# Antibody substitutions at the surface of an archaeal Lrp/AsnC regulator

Target, an Lrp/AsnC family transcriptional regulator from Euryarchaeota: MNMLDETDKKILEMLMENSRMTYADIARKLGISEATIFKRIKKLKDEGVIEYFTLQVDPSKIGRDVCLSIGMTVNPVLLDKIAKKLSNFDEVSEVYITVGEHNIIAHALIKDNDAFNEFLMNKIYKLEGITKIDINIILKKLKARIKL

Starting antibody Fv: VH: EVQLQQSGPELVQPGASVKISCKTSGYTDVFLYMHWVKQSHGKSLEWIGGILTEFDKTSYKQSFKDKATLTVDKSSSTAYMELNSLTSEDSAVYYCATNTLEYWGQGTLVTVSA VL: DILLTQSPAILSVSPGERVSFSCRASQSVSKDLHWFQQRINGSPRLLIEYANILGSGIPSRFSGSGSGTDFTLTINSVESEDIADYYCQQSYSVPETFGSGTKLEIK

Computed backbone of the complex, before any changes:
Amino acid sequence: MNMLDETDKKILEMLMENSRMTYADIARKLGISEATIFKRIKKLKDEGVIEYFTLQVDPSKIGRDVCLSIGMTVNPVLLDKIAKKLSNFDEVSEVYITVGEHNIIAHALIKDNDAFNEFLMNKIYKLEGITKIDINIILKKLKARIKL
Amino acid sequence: EVQLQQSGPELVQPGASVKISCKTSGYTDVFLYMHWVKQSHGKSLEWIGGILTEFDKTSYKQSFKDKATLTVDKSSSTAYMELNSLTSEDSAVYYCATNTLEYWGQGTLVTVSA
Amino acid sequence: DILLTQSPAILSVSPGERVSFSCRASQSVSKDLHWFQQRINGSPRLLIEYANILGSGIPSRFSGSGSGTDFTLTINSVESEDIADYYCQQSYSVPETFGSGTKLEIK
Repeated sequence: MNMLDETDKKILEMLMENSRMTYADIARKLGISEATIFKRIKKLKDEGVIEYFTLQVDPSKIGRDVCLSIGMTVNPVLLDKIAKKLSNFDEVSEVYITVGEHNIIAHALIKDNDAFNEFLMNKIYKLEGITKIDINIILKKLKARIKL
Repeated sequence: EVQLQQSGPELVQPGASVKISCKTSGYTDVFLYMHWVKQSHGKSLEWIGGILTEFDKTSYKQSFKDKATLTVDKSSSTAYMELNSLTSEDSAVYYCATNTLEYWGQGTLVTVSA
Repeated sequence: DILLTQSPAILSVSPGERVSFSCRASQSVSKDLHWFQQRINGSPRLLIEYANILGSGIPSRFSGSGSGTDFTLTINSVESEDIADYYCQQSYSVPETFGSGTKLEIK
């Protein structure tokens, strides 16, 4: 078990705020060498603390105006299979196997109301094993960041 | 276990109609999409259409829109496909299958006499 | 309509060999490509769904891969019971379509 020290946490906080910071910039702000920053970030990647680098986009600015949260109760025998099928849909951005009223929660980013109906009729309603479904339209996303 | 039982073989004359049944047992899901598929002797499979049974919503391949009519009787858990104005080109085995084609009926042979 | 091209039309192999079936779509079908086995006088049997998800009750010697336009079904070690026709099928767009099939023969 590798624990994060304060230097690791500061590096992560800087990269979470701006992942395009150079190792030189991080080193200067922390008062340590670039070589140390390089080794620390490599360790964080190798241990899987940093999973990958990507970017966050506003779905509405890429033509995805309808955001859904979909709760499903699925026959437990089919649970892993249905979760994998959901993960293969381009409209679906997140899939969770959960404990509670639902055993799958998925989020989807949909173009518009016509595409929403099409997604339900052609994909969701064709899935096997669904015994209950609740669909919520997400009106606003207020927070989606990890704070250390 | 899910089973699909189709009606038996049909020998019919040109111009007649036939109605094939597909009875589902052991199926407990909220949604069922029933596909219908044609297979002419020695040839590949051809999708005819499907029906989302909860909403009676049909979808057809364009070439079958005037040939096939898909219906469902929810009280008997039976889906139907009616083929009209039969010709020798309609002689084939016809299958019903569920959702992502995971369960198939045994097939119904339709033979249109010359 | 999306055309699915299967190659080769016939595969002839010895028991225990690894065999691969090819399916190419005329346009992207994402991962909405499925594989079926049909033995003589039998109904089609689902082998692989969504490119790489093994169907219920299907032996682990079957596997699938691919995305977009190029897809592969693989039998790791062919058994005599695997003599059949094999079809790919896409559910990405209406009308759903099937490939022309590949016949597997055992030498």

The site on the target included a lysine-rich helix carrying K81, K84, K85 and N88, followed by the loop residues F89 and D90. Another helix contributed M121, K123, Y125 and K126, then led through a loop, L127 to I130, into a strand, T131 to I133. This largely basic surface was interrupted by the acids D90 and E128.

In the starting design, the light chain lay mainly along the target's K81 helix, while the heavy chain covered the stretch from M121 to I133. Residues are numbered sequentially along each chain, without an antibody numbering scheme. Every structure and binding outcome described here was computed, and none was measured.

## Light-chain E96A

The first candidate, light-chain E96A in CDR-L3, was predicted to weaken binding, and the starting design remained the incumbent. The glutamate had only grazed target K126, and with alanine the antibody could not be placed reliably. An acid can attract a lysine without close contact, so the loss of that attraction was a plausible cause.

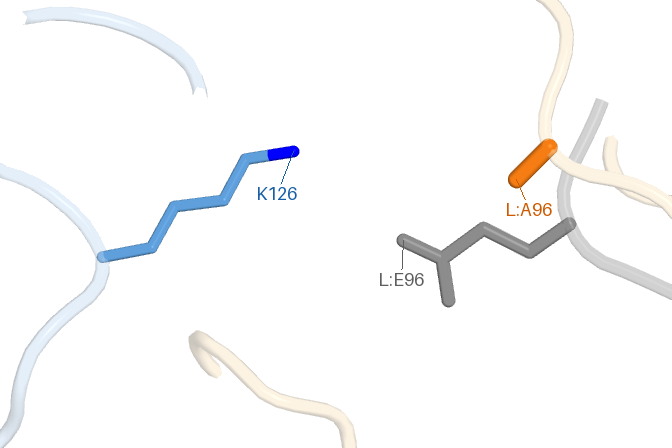
Light-chain E96A is shown beside target K126, with the old side chain in gray, the new one in orange and the target in blue. In every panel, a dashed line is a polar contact in that particular model; the text goes by what most predictions agree on, which may be fewer bonds.

## Light-chain I53Q

Light-chain I53Q, in CDR-L2, came out behind in the prediction and was dropped. The isoleucine had rested against target K84 and K85, whereas the glutamine candidate yielded no trustworthy complex. Lysine has a long hydrocarbon stem beneath its charged tip, and these stems may have suited a nonpolar neighbor better than an amide.

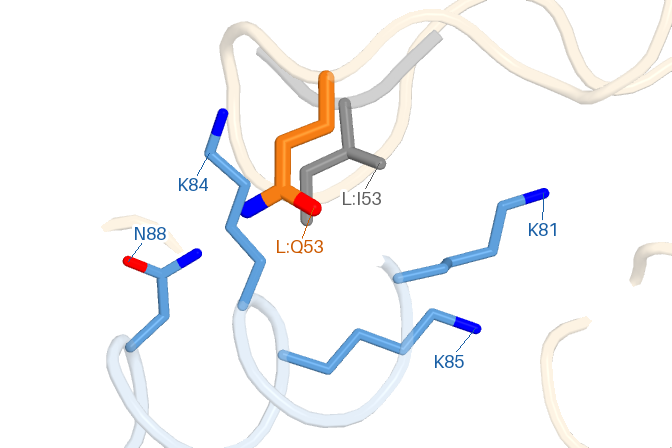
Light-chain I53Q is shown with target K81, K84, K85 and N88.

## Heavy-chain F31Y and light-chain I53V

Heavy-chain F31Y in CDR-H1, combined with light-chain I53V, was favored by the calculation, and both substitutions entered the incumbent. The tyrosine lay against target Y125 and I133, as the phenylalanine had. The valine kept the contacts with target K84 and K85 and also met K81.

Elsewhere, light-chain D32 gained a salt bridge to target K123, and light-chain Y50 and N52 gained backbone hydrogen bonds with target N88 and K84, respectively. A shorter, still nonpolar side chain may have let the light chain settle closer, although the two substitutions' contributions could not be separated.

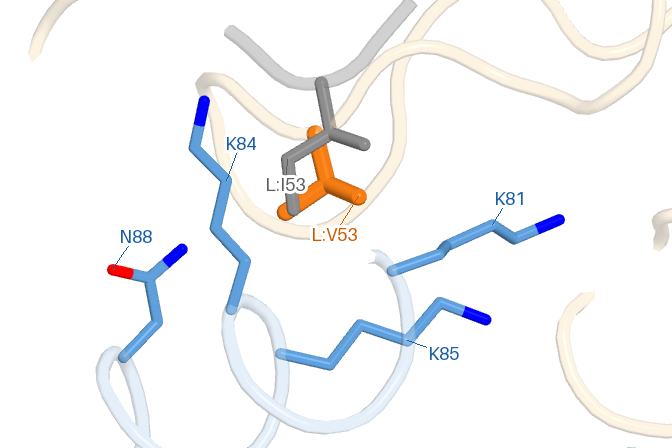
Light-chain I53V is shown with target K81, K84, K85 and N88.

## Light-chain Y50E

Predicted affinity fell sharply with light-chain Y50E in CDR-L2, so the tyrosine stayed. It had leaned on target K85, N88 and F89 and shared a backbone hydrogen bond with N88. No dependable binding arrangement emerged for the glutamate. Despite the nearby lysines, a negative charge apparently could not replace a broad ring next to target F89.

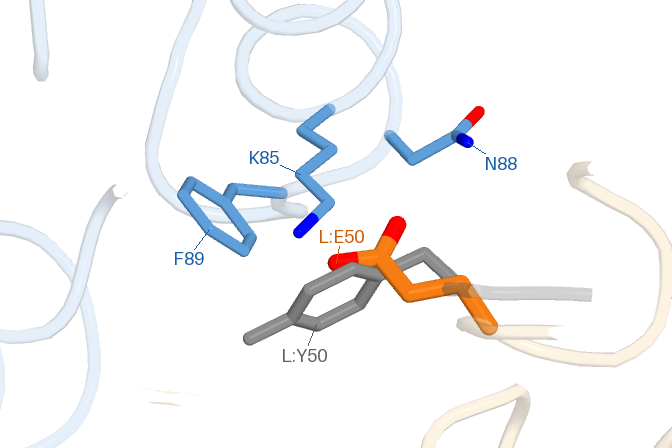
Light-chain Y50E is shown with target K85, N88 and F89.

## Heavy-chain L52W

Heavy-chain L52W, in CDR-H2, was predicted to strengthen binding and was carried forward. Leucine had contacted target M121 and Y125, and tryptophan extended that coverage to K126. Its larger ring system probably buried more of this helix, enough to outweigh the loss of contact between heavy-chain Y31 and target I133.

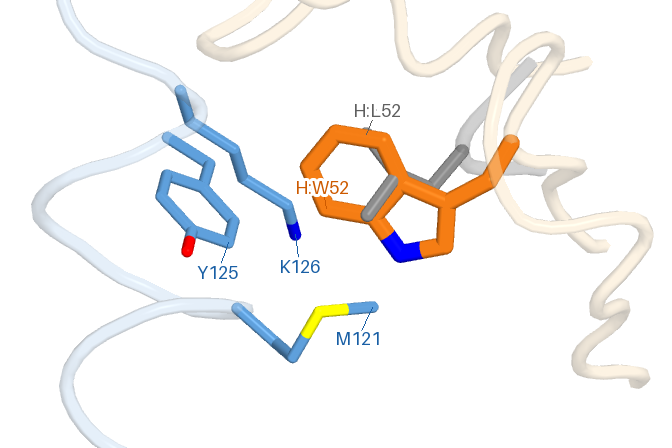
Heavy-chain L52W is shown with target M121, Y125 and K126.

## Heavy-chain D29N and light-chain L54E

The candidate pairing heavy-chain D29N in CDR-H1 with light-chain L54E in CDR-L2 came out ahead in the prediction and became the incumbent. The aspartate had touched target G129 and hydrogen-bonded to its backbone. Asparagine bonded to the backbone of target L127, G129 and I130, probably because its amide can donate hydrogen bonds to carbonyls, which a carboxylate cannot.

Light-chain position 54 only brushed target K81, whether leucine or glutamate. The contacts therefore pointed toward the heavy-chain substitution, but this candidate did not isolate it.

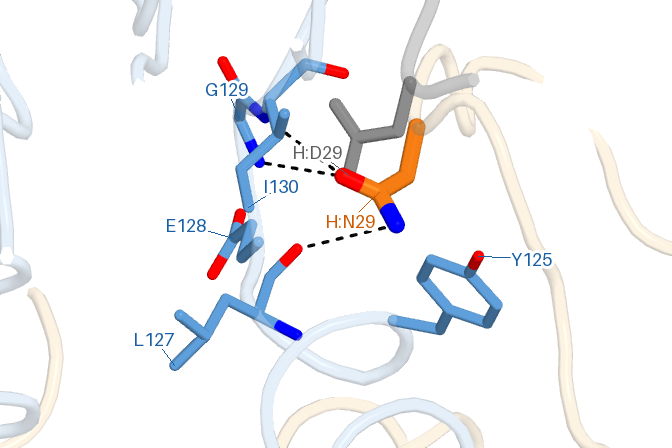
Heavy-chain D29N is shown with target Y125, L127, E128, G129 and I130.

## Light-chain S30I

Light-chain S30I, in CDR-L1, gave a poorer predicted binder and was set aside. The serine had hydrogen-bonded to target D90, while isoleucine merely sat against it. Replacing a carboxylate's polar partner with hydrocarbon was the likely cost.

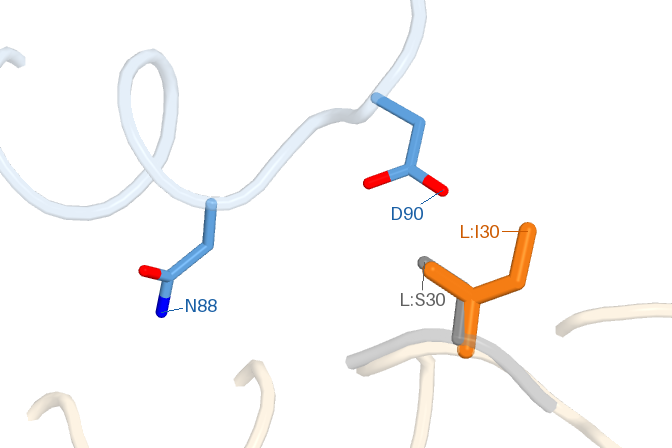
Light-chain S30I is shown with target N88 and D90.

## Light-chain S30N and Y50P

Together, light-chain S30N and Y50P were disfavored by the calculation, and neither was kept. Asparagine preserved the hydrogen bond to target D90, but proline made no lasting contact where tyrosine had engaged target K85, N88 and F89.

The surrounding interface shifted. Light-chain K31 traded its contact with target N88 for a salt bridge to D90, light-chain E49 paired with target K81, and light-chain A51 met target N88. Meanwhile, light-chain D32 lost its salt bridge to target K123, and heavy-chain N29 lost its bond to target I130. Removing the ring seemed the likelier liability, consistent with light-chain Y50E, though the pairing left this unproven.

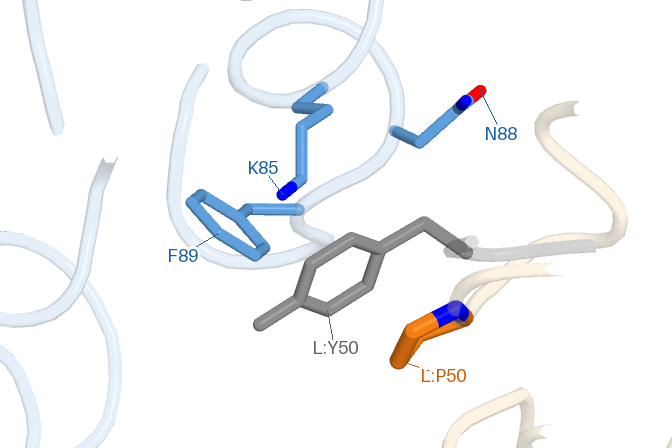
Light-chain Y50P is shown with target K85, N88 and F89.

## Heavy-chain W52V and light-chain V53I

Heavy-chain W52V with the reversion light-chain V53I came out far behind in the prediction, leaving the incumbent in place. The heavy-chain valine still met target M121 and Y125 but no longer reached K126. The light-chain isoleucine touched the same lysines as its predecessor.

Heavy-chain N29, Y31 and H35 picked up contacts with target G129, I130 and K126, respectively. However, heavy-chain F55 lost target M121, and heavy-chain N29 and Y103 lost hydrogen bonds to target L127 and E128. Poorer coverage by the small valine was a reasonable explanation, but the light-chain reversion could also have contributed.

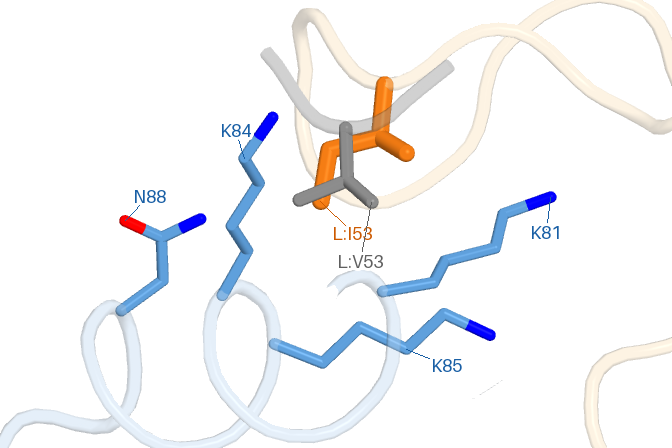
Light-chain V53I is shown with target K81, K84, K85 and N88.

## Heavy-chain E102S

Predicted affinity rose with heavy-chain E102S in CDR-H3, which joined the incumbent. The glutamate had placed a negative charge near target E128, whereas serine nestled against that residue and hydrogen-bonded to it. Heavy-chain Y27 also gained a hydrogen bond to target E128 as heavy-chain Y103 lost its own, and heavy-chain V30 came to rest on target I130. The substitution probably both relieved repulsion and made room for neutral donors around the acid.

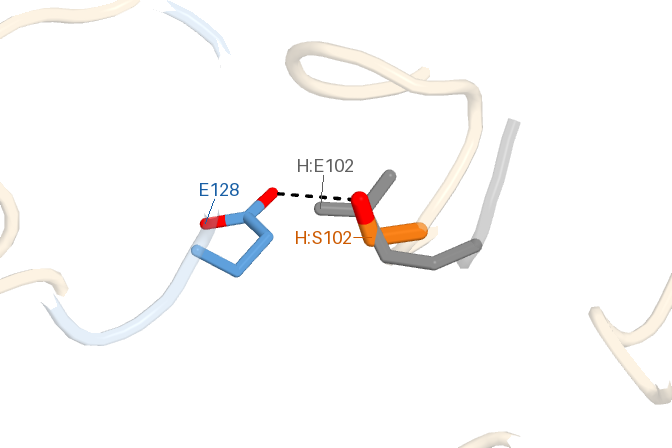
Heavy-chain E102S is shown with target E128.

## Heavy-chain Y33D and light-chain S30D

Heavy-chain Y33D in CDR-H1 plus light-chain S30D was predicted to weaken binding greatly, and both were discarded. The tyrosine had lain against target K126 and the serine had bonded to target D90, but the new complex was too uncertain to assign contacts. Loss of the ring, repulsion between the light-chain aspartate and target D90, or both could have been responsible.

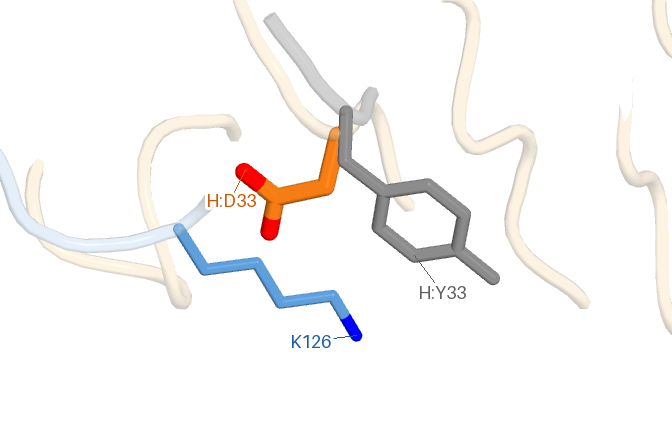
Heavy-chain Y33D is shown beside target K126, with the candidate laid onto the incumbent's pose.

## Light-chain E49Y

The framework substitution light-chain E49Y made a much poorer predicted binder and was not retained. The glutamate had formed a salt bridge with target K85. Tyrosine still touched that lysine and hydrogen-bonded to it, while heavy-chain V30 lost its packing against target I130. The result suggested that a neutral hydrogen bond was an inadequate replacement for charge beside this basic helix.

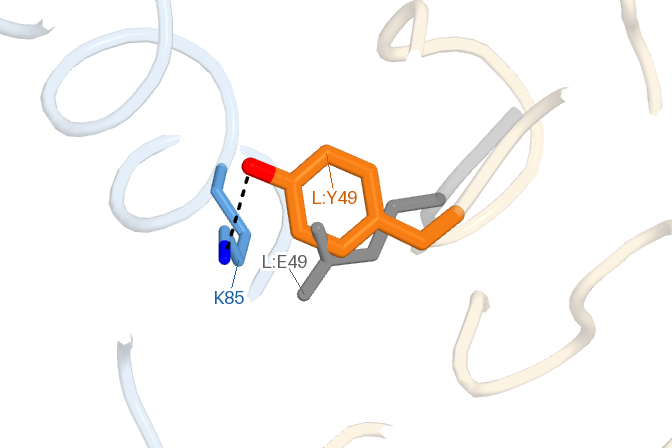
Light-chain E49Y is shown with target K85.

## Light-chain E54L

The reversion light-chain E54L left predicted affinity essentially unchanged, and the incumbent kept its glutamate. Both residues made a backbone hydrogen bond with target K81, which evidently did not depend on the side chain. This suggested that heavy-chain D29N had supplied the earlier paired gain, although the background had since changed.

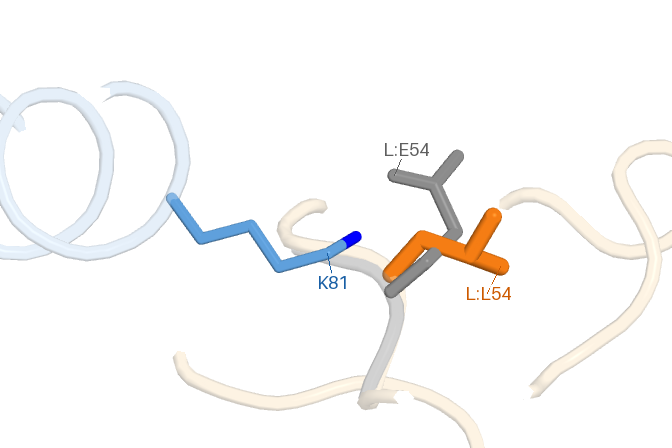
Light-chain E54L is shown with target K81.

## Heavy-chain W52Y and light-chain S30R

Heavy-chain W52Y with light-chain S30R came out about level in the prediction and did not displace the incumbent. Like tryptophan, tyrosine covered target M121, Y125 and K126, and it added a hydrogen bond to the M121 backbone. Arginine replaced serine's hydrogen bond to target D90 with a salt bridge. Both looked like workable alternatives, though a gain from one could have masked a loss from the other.

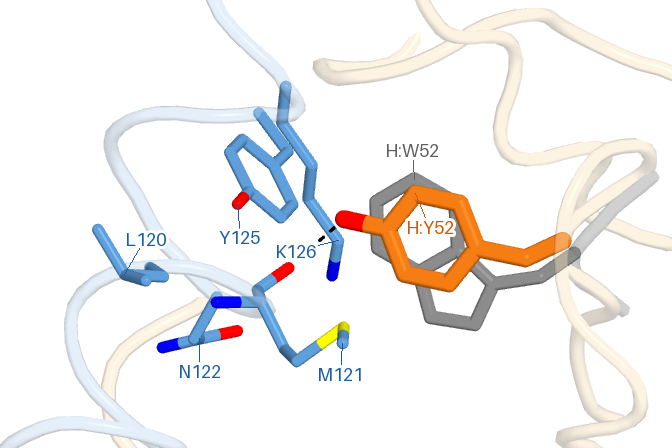
Heavy-chain W52Y is shown with target L120, M121, N122, Y125 and K126.

## The resulting design

The best design carried heavy-chain D29N, F31Y, L52W and E102S with light-chain I53V and L54E. It was a far better predicted binder than the starting antibody, and its interface was modelled with confidence.

Final Fv: VH: EVQLQQSGPELVQPGASVKISCKTSGYTNVYLYMHWVKQSHGKSLEWIGGIWTEFDKTSYKQSFKDKATLTVDKSSSTAYMELNSLTSEDSAVYYCATNTLSYWGQGTLVTVSA VL: DILLTQSPAILSVSPGERVSFSCRASQSVSKDLHWFQQRINGSPRLLIEYANVEGSGIPSRFSGSGSGTDFTLTINSVESEDIADYYCQQSYSVPETFGSGTKLEIK

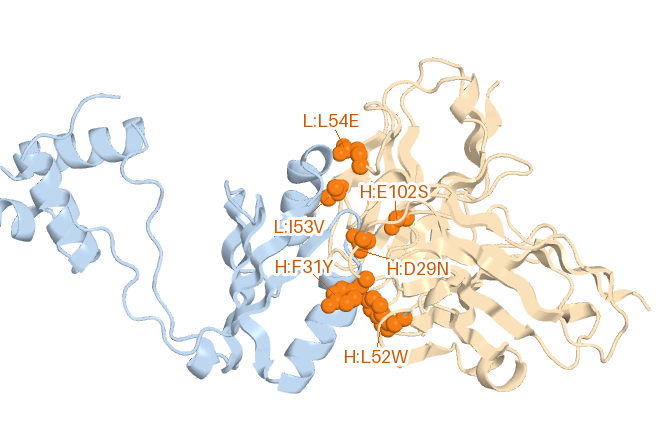
The whole final complex is shown with the target in pale blue, the antibody in pale orange and the side chains that differ from the start as orange spheres.

## What the predictions favored

Around the target's L127 to I130 loop, the predictions favored neutral hydrogen-bond donors over acids: serine at heavy-chain 102 for target E128 and, less directly established, asparagine at heavy-chain 29 for the backbone. Heavy-chain V30 paired backbone to backbone with target I130. The target's M121, Y125 and K126 patch suited a large aromatic at heavy-chain 52, tryptophan or possibly tyrosine, flanked by heavy-chain Y31, Y33 and F55.

On the light chain, the calculation favored acids at 49 and 96, facing target K85 and K126. It also preferred tyrosine at 50, a compact nonpolar residue at 53 against the lysine stems, and a donor at 30 for target D90. Light-chain 54 accepted either leucine or glutamate.

The predictions argued against removing those light-chain acids, putting hydrocarbon against target D90, or leaving a negative charge beside target E128. Every candidate that replaced an interface aromatic with a nonaromatic residue fell behind in the calculation, even when it offered an acid to a nearby lysine.